Client: The target is a bacterial SpoIIAA-like protein, with this sequence: MIEFMKESSAGIVGLHVTGMLHESDYAEFLPKLEELFREHGTLRVLFYADSDFRGWDMSAAWQDASLGFRHAADFERLALVGAPDWVVWCVRLSAFLFKGEVRVFSAEELQDAWHWLRG

My starting minibinder is: SKEELEEELKNLIAEITAYGQQYSAEKRKIENNPNLSEEEKEKEKKEKRKGYAKQMKPKDSKVKELYEKLEAQ

Modelled complex:
Amino acid sequence: MIEFMKESSAGIVGLHVTGMLHESDYAEFLPKLEELFREHGTLRVLFYADSDFRGWDMSAAWQDASLGFRHAADFERLALVGAPDWVVWCVRLSAFLFKGEVRVFSAEELQDAWHWLRG
Amino acid sequence: SKEELEEELKNLIAEITAYGQQYSAEKRKIENNPNLSEEEKEKEKKEKRKGYAKQMKPKDSKVKELYEKLEAQ
């Protein structure tokens, strides 16, 4: 499941992910995220991986990667909160795509992540 | 062709995802193994992380290569 967090405001967007992500999760959430990119040009995004987050099915993985490819220049800041090691590794090695800044936070550092995105 | 490059990239993304999730499952199996001490668990997890990093490096390089070829189209 992908849900917009209530702490989101204007061009600062929190995404809470739980369980296994499917193409249907992306079908629901992507139109809303694309509108935010259109409205603000660039976004500051928080990716909050719940303790029960298990990853992506293959269709969802391609949808997520495609989002990154389409908006490579449009992520001003990305906070990875509670993300599994392999996800962090993938994002750091994909740094060639992104013009913005990526930071990694533990699950306990969620408020520090919000502070960094708002600063 | 552009379509061939995109299909190759899509398949590579699927492979990377499957491998990362397999790695996470193997870590959980180590954490839950009643026959290992905490020191043995940390040692085994460290070895799994090394193996994972070794396997992932060429895959990430290939993603970059395919992406750059697609951008040149």

Where do they meet?

Consultant: Two binder helices cover a largely hydrophobic site. The first lies across target Trp56, Met58, Ala61, Trp62 and Ala65, reaching Asp85 and Trp86. The second meets target Trp86, Trp89, Leu93, Phe96 and Leu97, and both touch Phe69. All structures and outcomes here are computed, not measured.

Client: With the start as our template, what do Leu9Ala and Lys10Leu do to the binder?

Consultant: They bring a large predicted loss. In the template, binder Leu9 rests against target Trp62 and Phe69, and Lys10 against Trp62. Alanine offers these rings less surface, but the variant cannot be placed reliably, so its contacts are unknown.

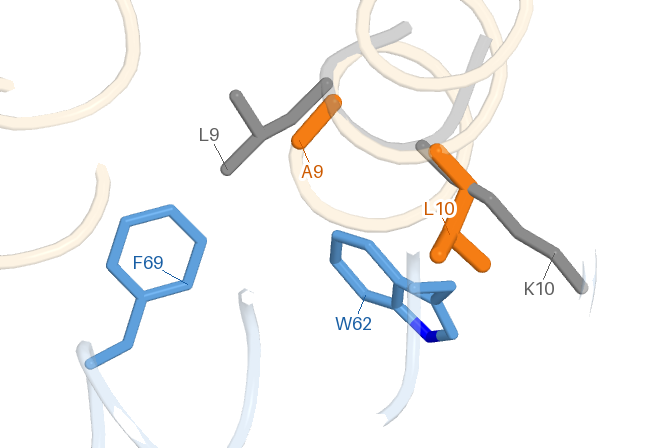
Leu9Ala and Lys10Leu, overlaid on the earlier pose near target Trp62 and Phe69, with old side chains gray, new ones orange and target residues blue. In every panel, a dashed line is a polar contact in that particular model; the discussion ignores those that don't recur across predictions.

Client: What about Ser24Gly with Val63Phe?

Consultant: The calculation favors this pair. Binder Val63 has no consistent partner, whereas phenylalanine reaches target Phe69, Ser94 and Phe96. Filling that aromatic patch plausibly outweighs losing the hydrogen bond from binder Ser24 to target Trp86, though neither edit is tested alone. This variant becomes the template.

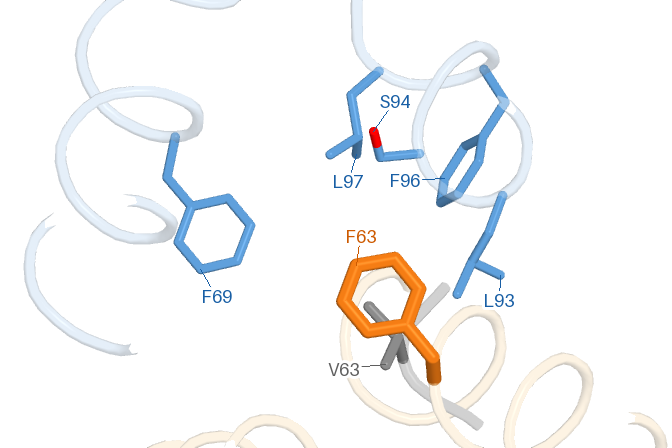
Val63Phe among target Phe69, Leu93, Ser94, Phe96 and Leu97.

Client: And Arg28Lys with Tyr67Phe?

Consultant: They are expected to hurt badly. Binder Arg28 lies against target Arg54, and Tyr67 against Phe69, Phe96 and Leu97. Both edits look conservative, yet no dependable pose emerges to explain the loss.

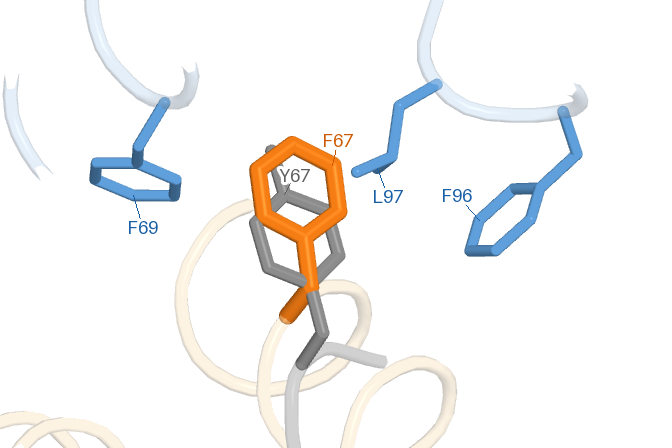
Tyr67Phe beside target Phe69, Phe96 and Leu97.

Client: How do Ala18Met and Tyr67Lys fare?

Consultant: That is a much poorer predicted binder. Binder Met18 gains contacts with target Trp56, Asp57 and Met58, but Lys67 keeps only Phe96 of the tyrosine's partners. A flexible, charged chain probably covers this hydrophobic patch poorly. Binder Ile13 also leaves target Ala61 and Trp62.

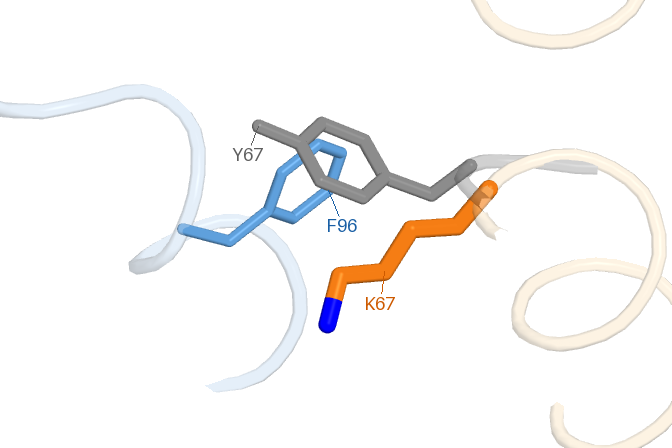
Tyr67Lys near target Phe96, with the old binder overlaid on the new pose.

Client: Suppose Tyr67Phe comes with Gln21Lys?

Consultant: The calculation strongly disfavors it. Binder Gln21 hydrogen-bonds to the target's Trp56 backbone and touches Met20, Gly55 and Trp86. Lysine replaces that neutral amide with a charge, but the pose is too uncertain to show what happens at either position.

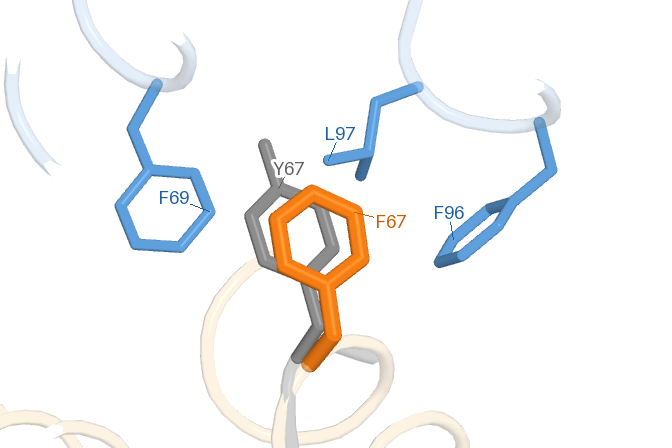
Tyr67Phe, overlaid on the earlier pose beside target Phe69, Phe96 and Leu97.

Client: What happens with Lys10Leu and Met56Leu?

Consultant: They are predicted to be very harmful. Binder Lys10 and Met56 lay long, flexible chains against target Trp62 and Trp89, respectively. Branched leucine may fit less well, though there is no trustworthy pose to confirm it.

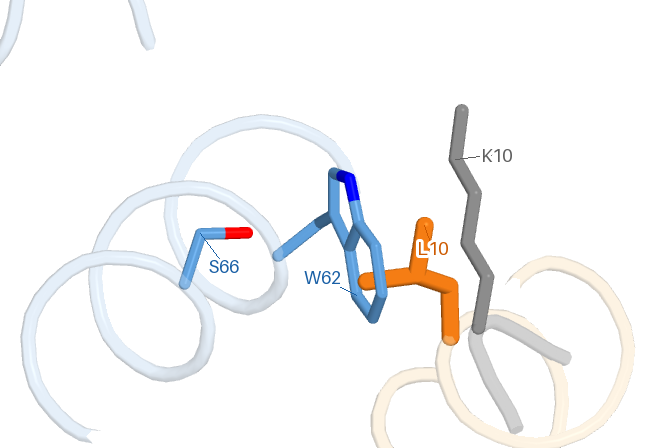
Lys10Leu, overlaid on the earlier pose near target Trp62 and Ser66.

Client: And Leu9Tyr with Asp60Gly?

Consultant: A large predicted loss follows. Binder Tyr9 keeps leucine's contact with target Phe69, while Gly60 only grazes Leu93, which aspartate lies against. Binder Lys10 and Ile13 both lose target Trp62, suggesting that the bulkier ring shifts the first helix.

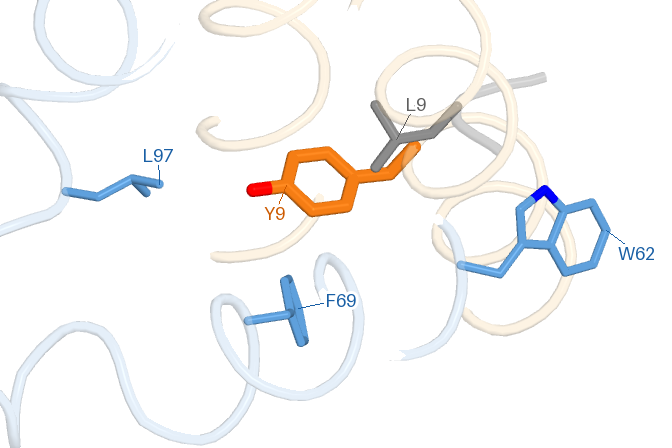
Leu9Tyr near target Trp62, Phe69 and Leu97.

Client: What about Ala18Met and Gln21Met?

Consultant: This pair is expected to hurt considerably. Binder Met18 reaches target Met58, and Met21 keeps glutamine's neighbors, but the hydrogen bond to the target's Trp56 backbone disappears. Extra hydrophobic contact may not compensate for leaving that backbone group unpaired.

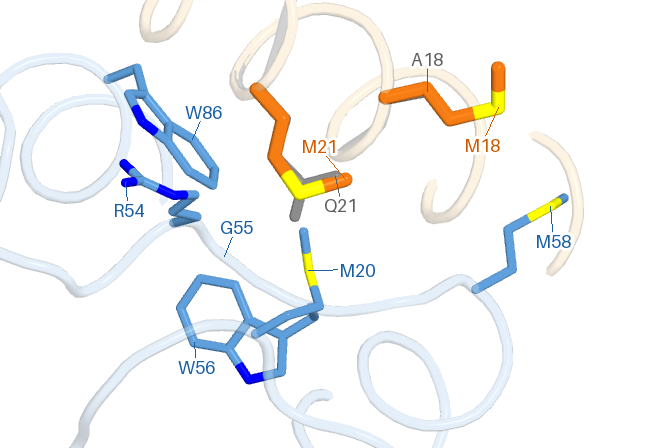
Gln21Met and Ala18Met near target Met20, Gly55, Trp56, Met58 and Trp86.

Client: How about Gln21Asn with Tyr52Leu?

Consultant: The prediction is essentially unchanged, so the template stays. Binder Asn21 gives up glutamine's packing but keeps the bond to target Trp56. Binder Leu52 holds target Trp86 and loses Trp89, perhaps offset by new contacts from binder Thr17 and Ala18 to target Met58.

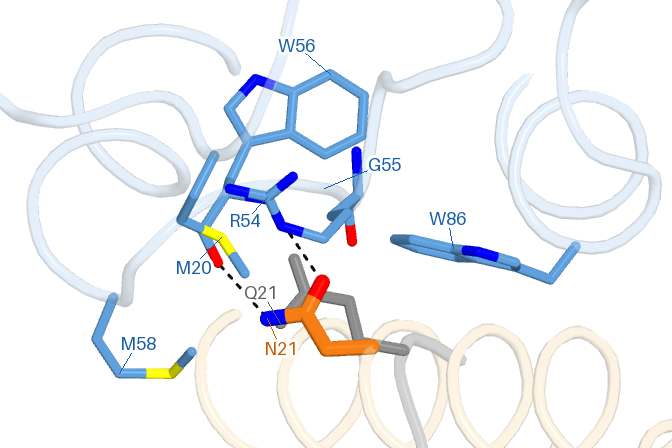
Gln21Asn near target Met20, Gly55, Trp56 and Trp86.

Client: And Gln21Asn with Thr17Val?

Consultant: That is a better predicted binder, and the new template. Binder Asn21 again keeps the backbone bond. Val17 swaps threonine's hydroxyl for a methyl group, retaining target Ala61 and adding Trp56. A nonpolar group of similar size seems to suit this spot, although the gain belongs to the pair.

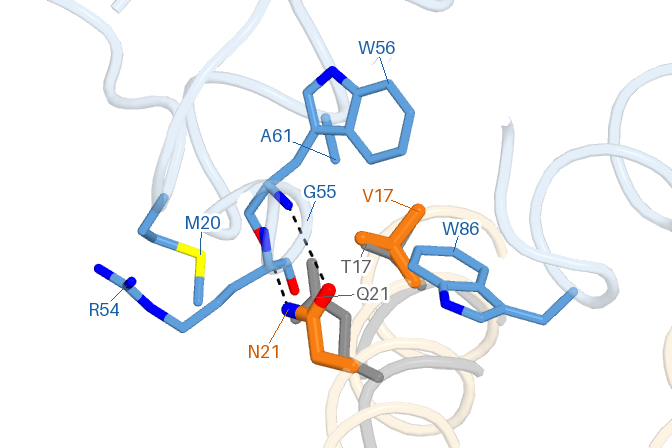
Gln21Asn and Thr17Val near target Gly55, Trp56, Ala61 and Trp86.

Client: What do Lys27Val and Asp60Tyr do?

Consultant: They are heavily disfavored by the calculation. Binder Val27 cannot make lysine's salt bridge to target Asp85. Binder Tyr60 touches target Cys90 and Leu93 but loses the hydrogen bond that Asp60 makes to Trp89 in this template. Binder Met56 also leaves that tryptophan, possibly through crowding.

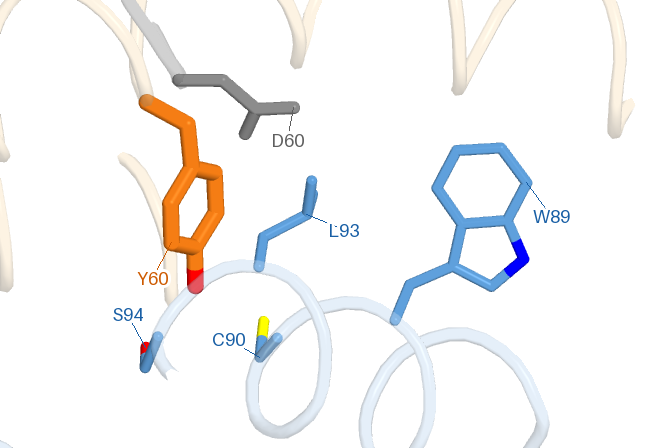
Asp60Tyr near target Trp89, Cys90, Leu93 and Ser94.

Client: What about Asn21Gln with Tyr67Phe?

Consultant: They give a clear predicted loss. Binder Gln21 keeps the bond to target Trp56 and regains Gly55 and Trp86, while binder Phe67 keeps all of tyrosine's partners. The contacts do not explain the result. Every variant with Tyr67Phe fares worse, but each carries another edit.

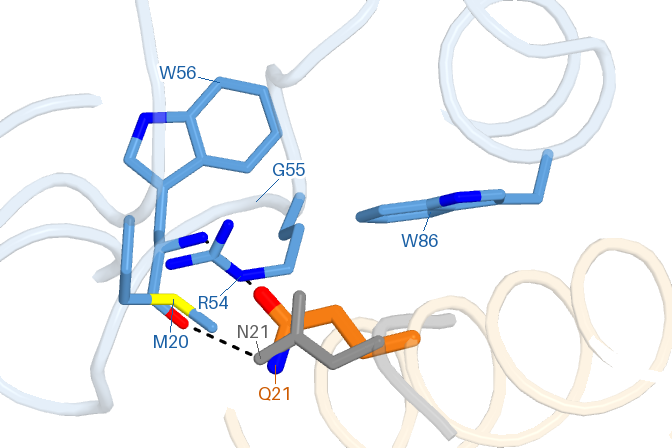
Asn21Gln near target Gly55, Trp56 and Trp86.

Client: And Ile13Val with Ala53Val?

Consultant: These are predicted to be harmless, without improving on the template. Binder Val13 loses target Phe69 but still covers Ala61, Trp62 and Ala65, and binder Val53 stays against target Trp89. Both positions appear to accept a compact hydrophobic side chain.

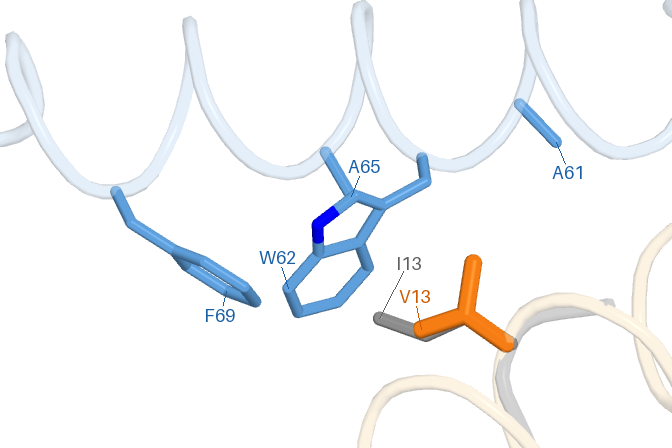
Ile13Val among target Ala61, Trp62, Ala65 and Phe69.

Client: How do Asp60Gly and Lys64Arg fare?

Consultant: They make little predicted difference, and the template stands. Binder Gly60 loses the hydrogen bond to target Trp89, while binder Arg64 keeps target Phe96 but loses Leu93. That bond therefore looks dispensable here, which also casts suspicion on Leu9Tyr in the earlier Asp60Gly variant.

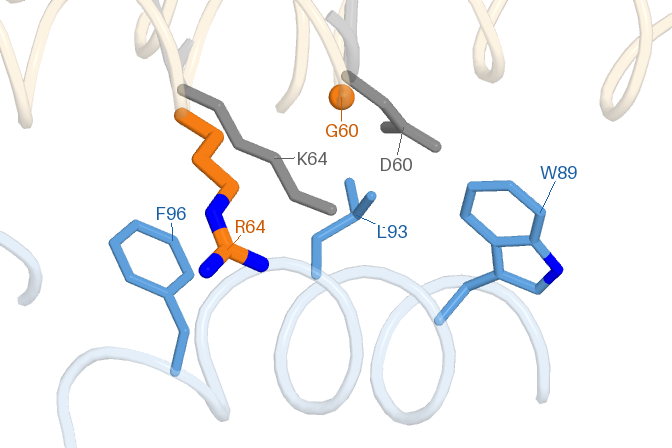
Asp60Gly and Lys64Arg near target Trp89, Leu93 and Phe96.

Client: What about Val17Leu and Lys64Phe?

Consultant: The result is a far poorer predicted binder. Binder Phe64 has the same partners as lysine, while Leu17 reaches beyond valine's to target Asp64 and Cys90. Binder Lys10 and Ile13 lose target Trp62, and binder Ala14 loses target Met58, so leucine may be levering the helix out of place.

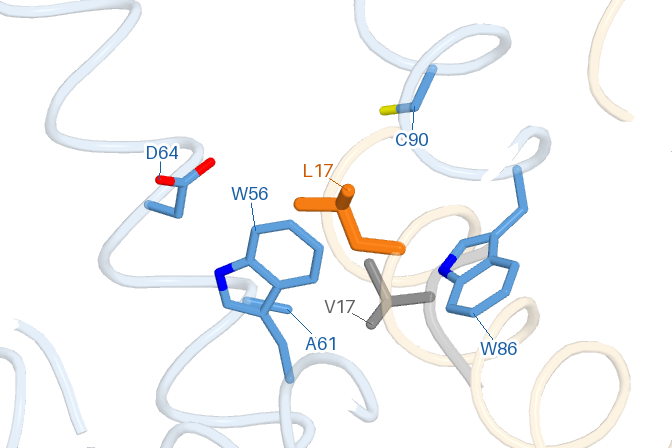
Val17Leu near target Trp56, Ala61, Asp64, Trp86 and Cys90.

Client: And Ile16Val with Arg28Met?

Consultant: They are expected to hurt a great deal. Binder position 16 only brushes target Cys90 either way, while Met28 loses arginine's contact with target Arg54. Removing a like charge might seem helpful, but arginines can stack. Ile16 could also support the binder's own fold, so the cause is unclear.

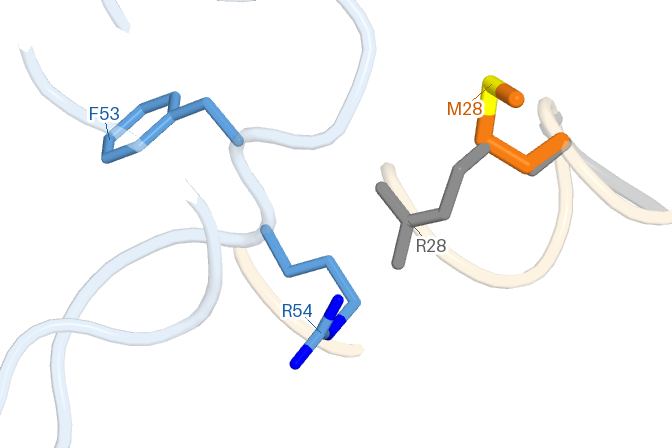
Arg28Met near target Phe53 and Arg54.

Client: What happens with Arg49Asn and Tyr52Arg?

Consultant: A steep predicted loss results. Binder position 49 hardly reaches target Asp85 before or after. Binder Arg52 still meets target Trp86 and Trp89, but binder Ala53 loses its contact with Trp89, and Asp60 its hydrogen bond. A charge may suit these rings less well than tyrosine or leucine does.

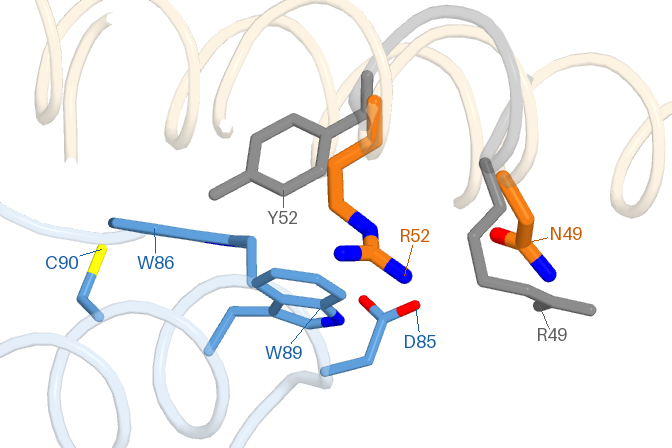
Tyr52Arg and Arg49Asn near target Asp85, Trp86, Trp89 and Cys90.

Client: How about Leu9Ile with Phe63Ile?

Consultant: The calculation disfavors them sharply. Binder Ile9 keeps target Phe69, but Ile63 retains only Phe96, losing Phe69 and Leu93. Isoleucine probably cannot span the patch as the ring does. Binder Ile13 also loses target Trp62 and Phe69.

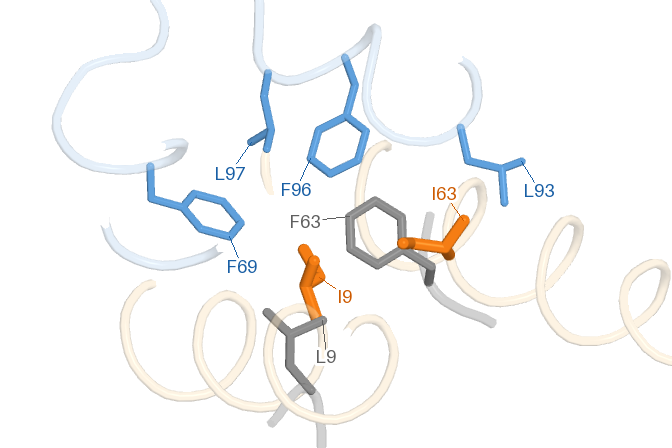
Phe63Ile and Leu9Ile near target Phe69, Leu93, Phe96 and Leu97.

Client: Which design comes out best overall?

Consultant: The template carrying Thr17Val, Gln21Asn, Ser24Gly and Val63Phe. It is a much better predicted binder than the start, with a confidently modelled interface: SKEELEEELKNLIAEIVAYGNQYGAEKRKIENNPNLSEEEKEKEKKEKRKGYAKQMKPKDSKFKELYEKLEAQ

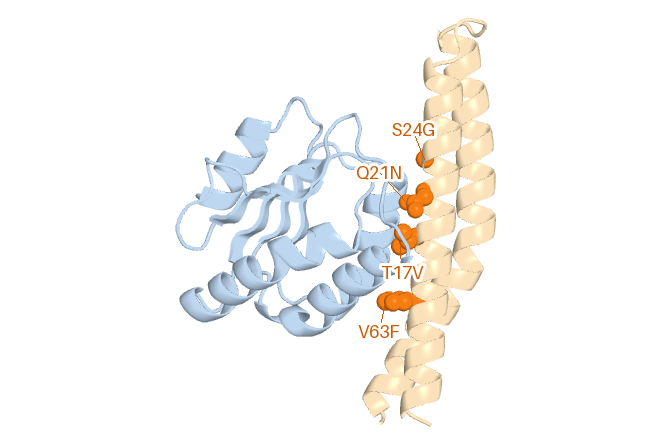
The final complex, with the target pale blue, the binder pale orange and side chains that differ from the start as orange spheres.

Client: So what does this target want from a binder?

Consultant: The predictions favor hydrophobic side chains of the right size. On the binder's second helix, Phe63 and Tyr67 cover target Phe69, Leu93, Phe96 and Leu97, while Tyr52, Ala53 and Met56 meet target Trp89. On the first, Leu9, Lys10, isoleucine or valine at 13, and Val17 follow target Phe69, Trp62, Ala61 and Trp56.

They also favor an amide at binder position 21 for the target's Trp56 backbone, Lys27 opposite target Asp85, and Arg28 against target Arg54. Glycine is accepted at binder position 24, and at 60 alongside Arg64.

They argue against extra bulk at binder positions 9, 17, 18 and 60, charges at 21, 52 and 67, and losing the ring at 63 or the tyrosine at 67. Because the edits come in pairs, each of these preferences is an inference.